The target is a CoA-binding protein from Bacteroides sp.: MGKMLVLGAAENPDRYSCKAVKALDRNSYDVVAVGFRPGFIKHIEILDGMPELEDVDTVLLYMGEKKQTEFYDYIIGLKPRRVIFNPGAENPELLEILKKKGIQVVKDCALIMINTDSF

The starting design is a 94-residue minibinder: NEKAERAIRKIQEVKRDFENGKLSKEKMEEYAFQIKDLMKKYFGGGSLEKAVAQMMLVERIFDLVDDFDKMGPETFKSKLDFMIDFLRKFAKNQ

The predicted pose of the binder on its target:
Amino acid sequence: MGKMLVLGAAENPDRYSCKAVKALDRNSYDVVAVGFRPGFIKHIEILDGMPELEDVDTVLLYMGEKKQTEFYDYIIGLKPRRVIFNPGAENPELLEILKKKGIQVVKDCALIMINTDSF
Amino acid sequence: NEKAERAIRKIQEVKRDFENGKLSKEKMEEYAFQIKDLMKKYFGGGSLEKAVAQMMLVERIFDLVDDFDKMGPETFKSKLDFMIDFLRKFAKNQ
């Protein structure tokens, strides 16, 4: 099973990105957290920048449209099966680019999907 | 509702084990997965309102696991009581 990449991960437990990392981990997904500030979510380190990753199945977006712009080539280069645009991360431009490349796009709350077993 | 009552009874079992000094973090985690499964049976396949409620309750039960060693005993019991009361109220209004 491929990796679940959380882009925009935050250490603050009140943030949905933090909750999503914890939910993915407790459901035995291979989760990688990438964010803008260093930290840990339980045992999972929040990585900086654009780490080289192989076998990424799903990218979960938890950052705004403007911050996403610099990650377009990175996300496309990972060749994920699926990208999930969480609330607040909506981006019609990137969504259309991904669709044209045959990448599945989802506009939904990943935490609901995980906690209802529809992920 | 019988499915909601099953979830409530399991949460009450957690509370009894806690009060009797029989609850470890490991057992709390085991209970959390059992309660998650029971909540899926009650809330599953339902409305958006049910899906949001399910998500929130699952997060609350796993917060108890994550914070088990950091939480005072009265706070722990209060959070269990909140989930029981929420389930009763939600089921009554459906």

The target's site comprises Lys19, Lys22, Ala23, Arg26, Asn27, Leu111, Ile112, Asn115 and Thr116 in helices, and Lys42, Asp108, Cys109 and Asp117 in loops. The binder meets it mainly with helix 3, assisted by helix 2. Every structure and outcome here is a computed prediction, untested by experiment. Each candidate makes one substitution in the baseline, the best binder so far, beginning with the starting design.

In which direction does p.Glu29Ser push predicted binding, given that the binder's Glu29, in helix 2, has no steady contact with the target? Nowhere; it stays put, and so does the baseline. Serine makes no lasting contact either, so the lost charge probably has little bearing on the interface.

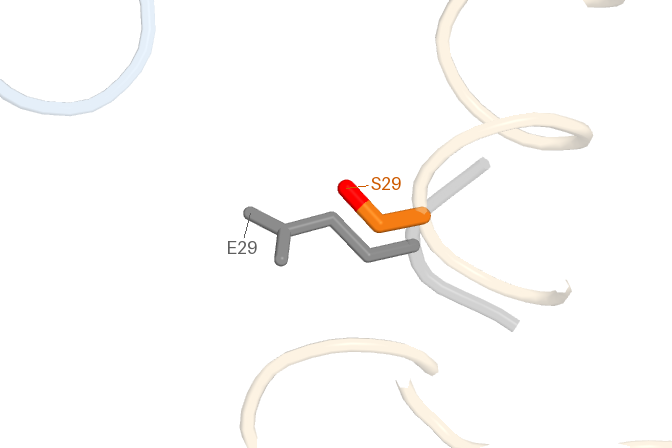
The site of p.Glu29Ser, with no target residue near enough to draw; close-ups show the old side chain in gray, the new in orange and target residues in blue. These views use one predicted model apiece and draw its polar contacts as dashes; some don't hold up in repeat predictions, and the text doesn't count them.

The binder's Lys40, in helix 2, rests against the target's Asp117 and forms a salt bridge with it. Is the p.Lys40His variant expected to weaken or strengthen the association? It does neither, and lysine stays. The shorter, mostly neutral histidine only grazes the target's Thr116 and Asp117, which suggests that this bridge contributes little.

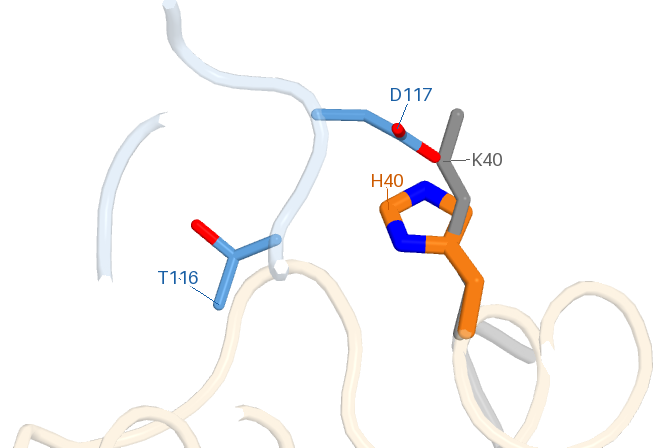
p.Lys40His beside the target's Thr116 and Asp117.

The binder's Leu48, in helix 3, has no regular partner on the target. Is p.Leu48Arg predicted to strengthen or weaken binding? It is predicted to strengthen it greatly, and this candidate becomes the baseline. Arg48 forms a salt bridge with the target's Asp108, and the likely benefit is a long, positive side chain reaching an acid that leucine cannot pair with. Elsewhere, the binder's Asp66 gains a bridge to the target's Lys22 and stops packing against Lys42, though it keeps that charge pair. The binder's Lys36 loses its bridge to Asp117, and its Met55 loses a backbone hydrogen bond to Asn115.

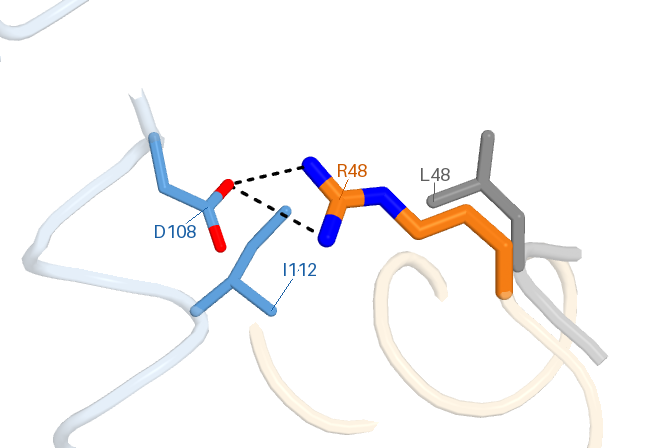
p.Leu48Arg with the target's Asp108 and Ile112.

In helix 3, the binder's Gln54 hydrogen-bonds to the backbone of the target's Asn115 and lies against Thr116. What does p.Gln54Asp do to predicted affinity? It lowers it, so glutamine is kept. Asp54 only brushes Asn115. The binder's Glu59 also loses its contacts with the target's Leu111 and Asn115, although Arg48 now leans on Ile112. Aspartate is probably too short to cover Thr116, and its charge may be unwelcome there.

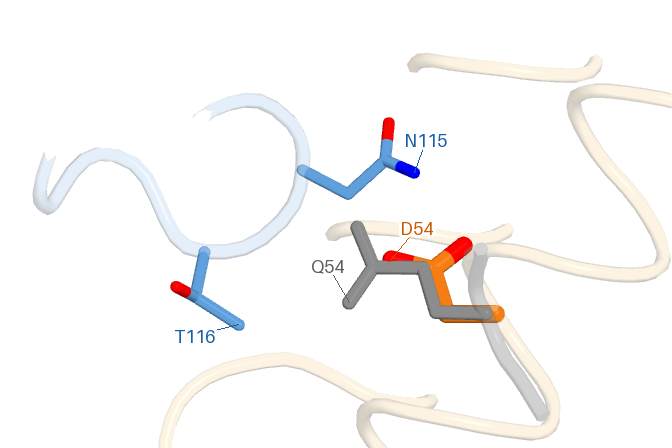
p.Gln54Asp near the target's Asn115 and Thr116.

The binder's Glu59, also in helix 3, forms a salt bridge with the target's Arg26, packs against Leu111 and hydrogen-bonds to Asn115. Does p.Glu59Gly leave the target bound more firmly than the baseline does in the model? No, far less firmly, and the candidate is dropped. Glycine keeps none of these contacts, and the binder's Asp66 loses its bridge to the target's Lys22, though Met55 regains its backbone bond to Asn115. Glutamate seems valuable because it joins two parts of the site, and glycine may also loosen the helix.

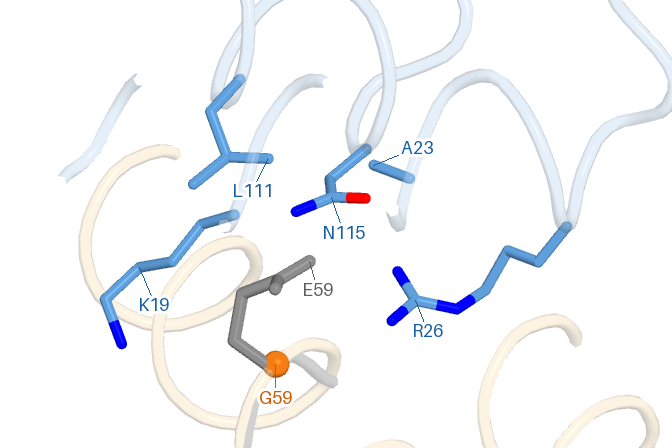
p.Glu59Gly among the target's Lys19, Ala23, Arg26, Leu111 and Asn115.

What happens to predicted affinity when p.Gln54Leu replaces the glutamine that touches the target's Thr116 and bonds to the Asn115 backbone? It holds steady, and the baseline stands. Leucine gives up the hydrogen bond but still covers Thr116. Taken with the aspartate result, this suggests that an uncharged side chain reaching Thr116 matters more than the bond.

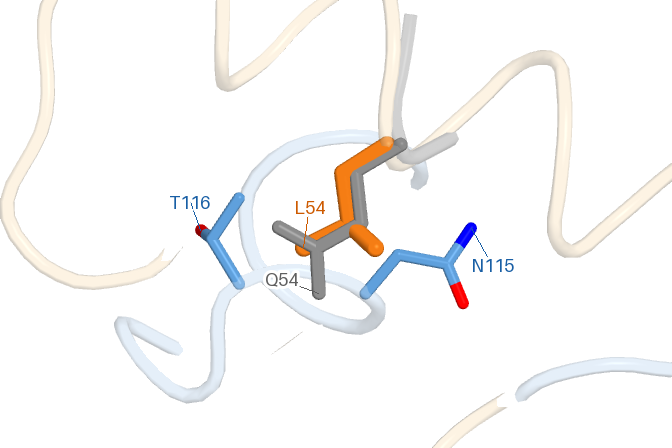
p.Gln54Leu next to the target's Asn115 and Thr116.

The binder's Asp63, in helix 3, makes only glancing contact with the target's Lys19. Which way does p.Asp63Asn move predicted binding? Neither way, so aspartate remains. Asn63 grazes the target's Lys22 instead. The binder's Asp66 loses its bridge to that lysine, while its Lys36 and Met55 recover their links to Asp117 and Asn115. Position 63 appears too peripheral for its charge to count for much.

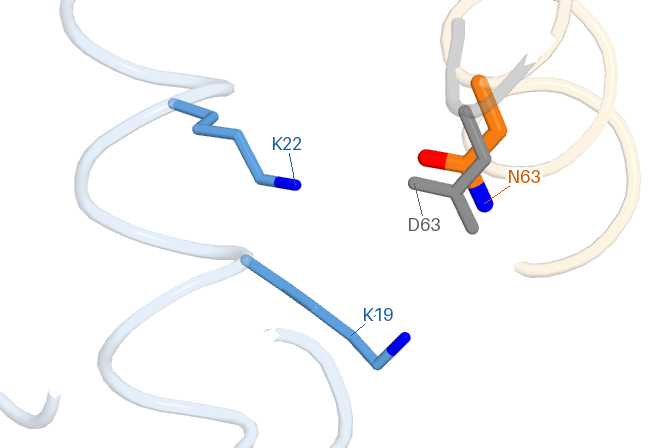
p.Asp63Asn with the target's Lys19 and Lys22.

The ring of the binder's Phe62, in helix 3, lies against the target's Arg26. Does p.Phe62Tyr weaken or strengthen the modelled association? It does neither, and phenylalanine is retained. Tyrosine sits against Arg26 too, while the binder's Lys36 loses its hydrogen bond to the target's Asn27. Aromatic rings pair well with arginine, and the added hydroxyl apparently offers nothing more.

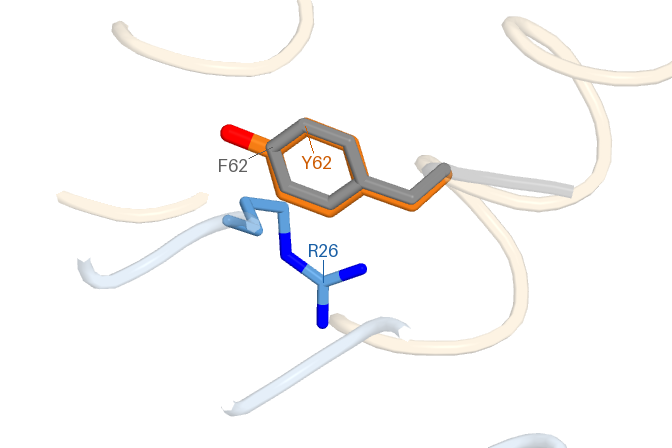
p.Phe62Tyr alongside the target's Arg26.

The binder's Met55, in helix 3, nestles against the target's Leu111, Ile112 and Asn115. Is p.Met55Arg predicted to strengthen or weaken binding? It is predicted to weaken it severely, and the candidate is set aside. The model cannot place this binder on the target with confidence, so there are no reliable new contacts to read. A large, charged side chain plausibly has no room in this partly nonpolar spot.

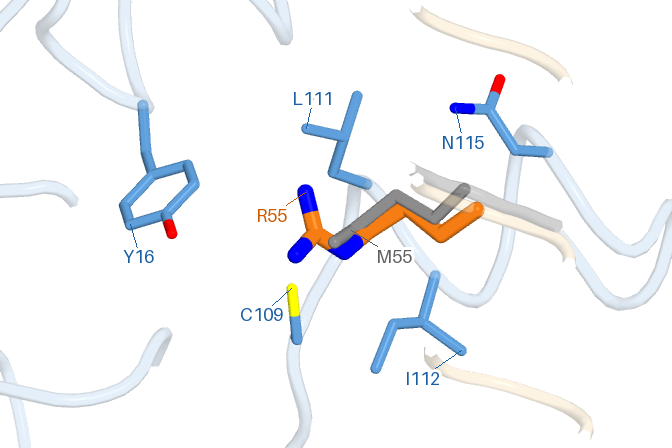
p.Met55Arg with the target's Tyr16, Cys109, Leu111, Ile112 and Asn115.

What does p.Met55Ile, at the same methionine beside the target's Leu111, Ile112 and Asn115, do to predicted affinity? It lowers it sharply, leaving the baseline unchanged. Again the arrangement of the complex is uncertain. Being hydrophobic is evidently not enough: isoleucine branches close to the backbone and may crowd a space that flexible methionine can adapt to.

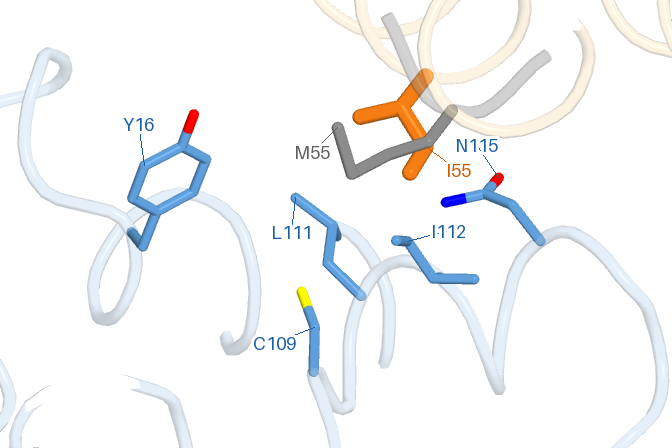
p.Met55Ile among the target's Tyr16, Cys109, Leu111, Ile112 and Asn115.

The binder's Val52, in helix 3, has just a light touch on the target's Ile112. With p.Val52Ala, is the target predicted to be held more firmly than by the baseline? No, much less firmly, so valine stays. Alanine has no steady target contact. The binder's Lys36 switches from the target's Asn27 to Asp117, and its Asp66 loses the bridge to Lys22. These small shifts do not explain so large a loss; valine may help seat the helix.

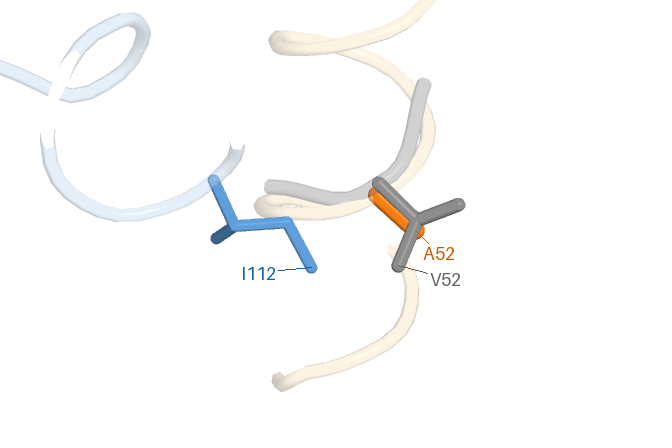
p.Val52Ala near the target's Ile112.

What happens to computed affinity when p.Met55Phe puts a ring where methionine meets the target's Leu111, Ile112 and Asn115? It falls steeply, and the candidate is discarded. Phenylalanine touches the same three residues, but the binder's Glu59 no longer packs against Leu111. The rigid ring may be holding the neighboring surfaces apart, so having the same partners need not mean fitting as well.

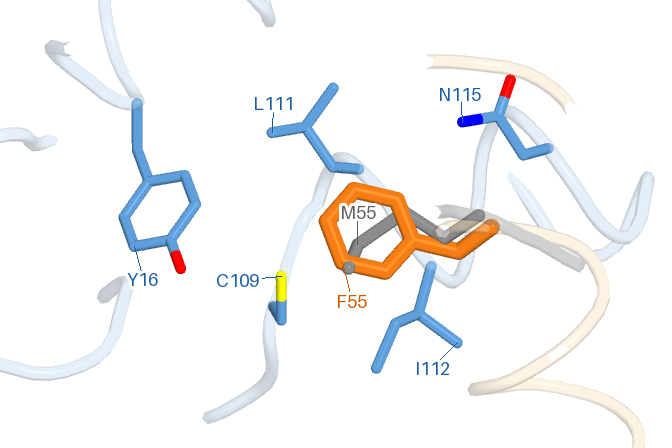
p.Met55Phe against the target's Tyr16, Cys109, Leu111, Ile112 and Asn115.

In which direction does p.Met55Ser push predicted binding, as it replaces the methionine lying against the target's Leu111, Ile112 and Asn115? Upward, by a wide margin, and this candidate, which also carries Arg48, becomes the baseline. Serine gives up Leu111, still touches Ile112 and hydrogen-bonds to Asn115. The binder's Lys36 trades the target's Asn27 for a bridge to Asp117, and its Gln54 loses the bond to the Asn115 backbone. A tight space would account for all the results at position 55: methionine is tolerated, arginine, isoleucine and phenylalanine fit badly, and small serine settles in with a polar partner.

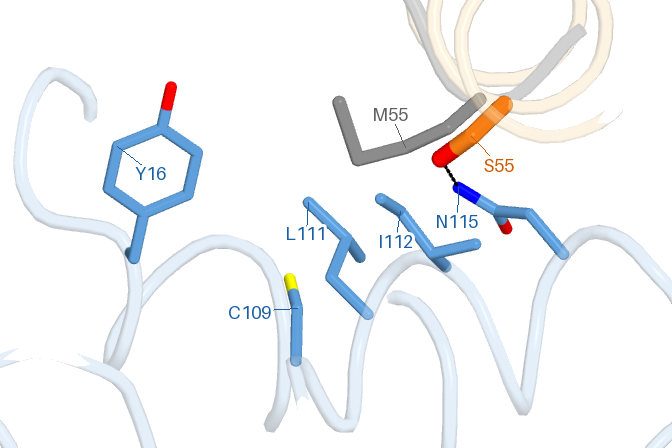
p.Met55Ser with the target's Tyr16, Cys109, Leu111, Ile112 and Asn115.

The binder's Asn20, in helix 1, makes no lasting contact with the target. Does p.Asn20Ala weaken or strengthen the predicted association? It does neither, and the baseline is kept. Alanine suits a helix, but it too stays clear of the target, which probably explains the indifference.

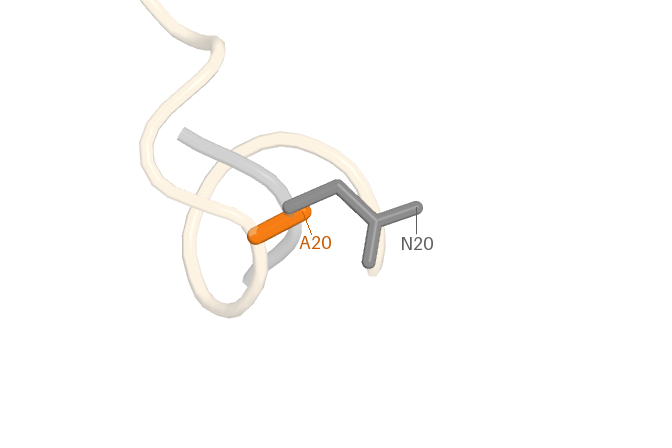
p.Asn20Ala, with no target residue close enough to show.

The binder's own Lys22 sits in a loop with no steady partner on the target. Is p.Lys22Leu predicted to strengthen or weaken binding? Neither; predicted binding stays about the same, and lysine remains. Leucine finds no partner either, so exchanging charge for a nonpolar side chain here seems to leave the interface alone.

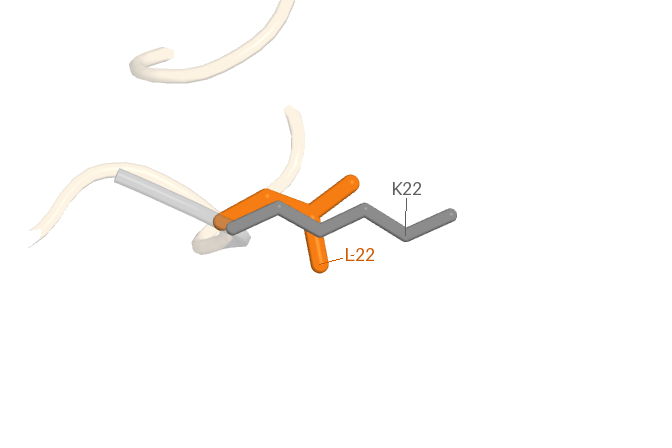
p.Lys22Leu in the binder, with no target residue in drawing range.

The binder's Phe76, in helix 4, does not engage the target. What does p.Phe76Ala do to predicted affinity? Nothing meaningful, so the substitution is not adopted. Alanine is likewise out of contact. Removing a large ring could still affect the binder's own stability, which this result does not settle.

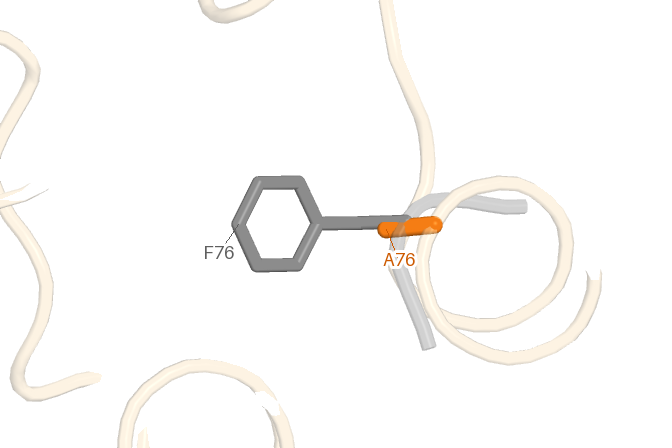
p.Phe76Ala, with no target residue nearby to draw.

In the baseline carrying Arg48 and Ser55, the binder's Lys40 still packs and pairs with the target's Asp117. Does p.Lys40His now leave the target more firmly bound in the model? No, about as firmly, and lysine is kept. Histidine again only skims the target's Thr116 and Asp117, while the binder's Gln54 regains its bond to the Asn115 backbone. The bridge from position 40 looks dispensable in both backgrounds.

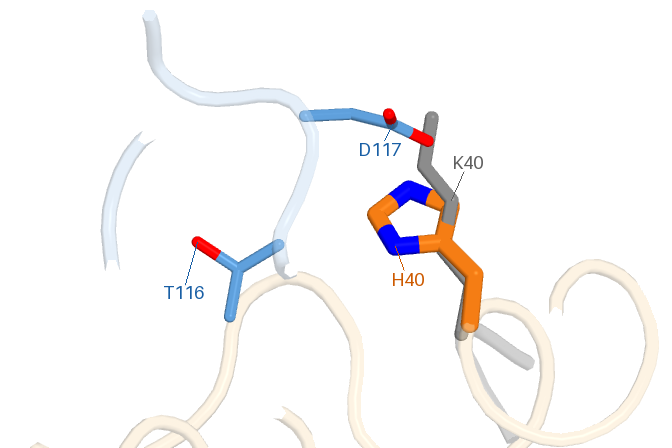
p.Lys40His in the Arg48 and Ser55 background, beside the target's Thr116 and Asp117.

The best design overall carries p.Leu48Arg and p.Met55Ser, has a confidently modelled interface and is predicted to bind far better than the starting design: NEKAERAIRKIQEVKRDFENGKLSKEKMEEYAFQIKDLMKKYFGGGSREKAVAQSMLVERIFDLVDDFDKMGPETFKSKLDFMIDFLRKFAKNQ

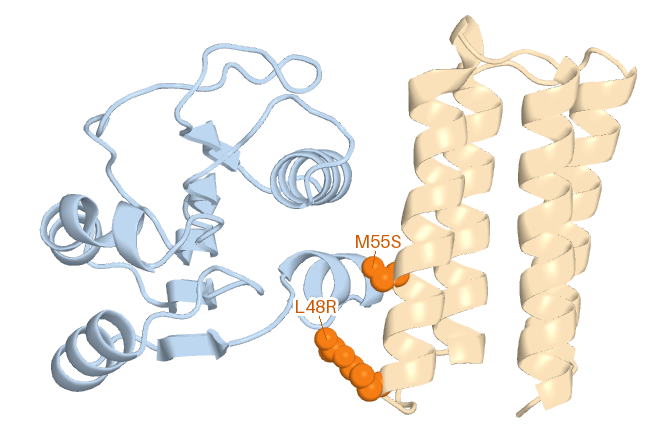
The whole final complex, with the target in pale blue, the binder in pale orange and the side chains that differ from the start as orange spheres.

For this target, the predictions favor an interface carried by the binder's helix 3. Position 48 does well with a long, positive side chain that reaches the target's Asp108. Position 55 prefers a small, polar one that fits beside Ile112 and hydrogen-bonds to Asn115. Position 59 is best left as glutamate, linking Arg26, Leu111 and Asn115, and position 52 as valine, although the reason there is unclear. Position 54 accepts glutamine or leucine against Thr116, and position 62 accepts phenylalanine or tyrosine against Arg26.

The binder's Phe33, Lys36, Val58 and Asp66 complete the interface, meeting the target's Arg26, Asp117, Asn115 and Lys42 respectively, but none is varied here. Binder positions 20, 22, 29, 40, 63 and 76 tolerate the substitutions tried without gaining from them. The predictions argue against bulky or branched side chains at 55, aspartate at 54, and cutting back the side chains at 52 and 59.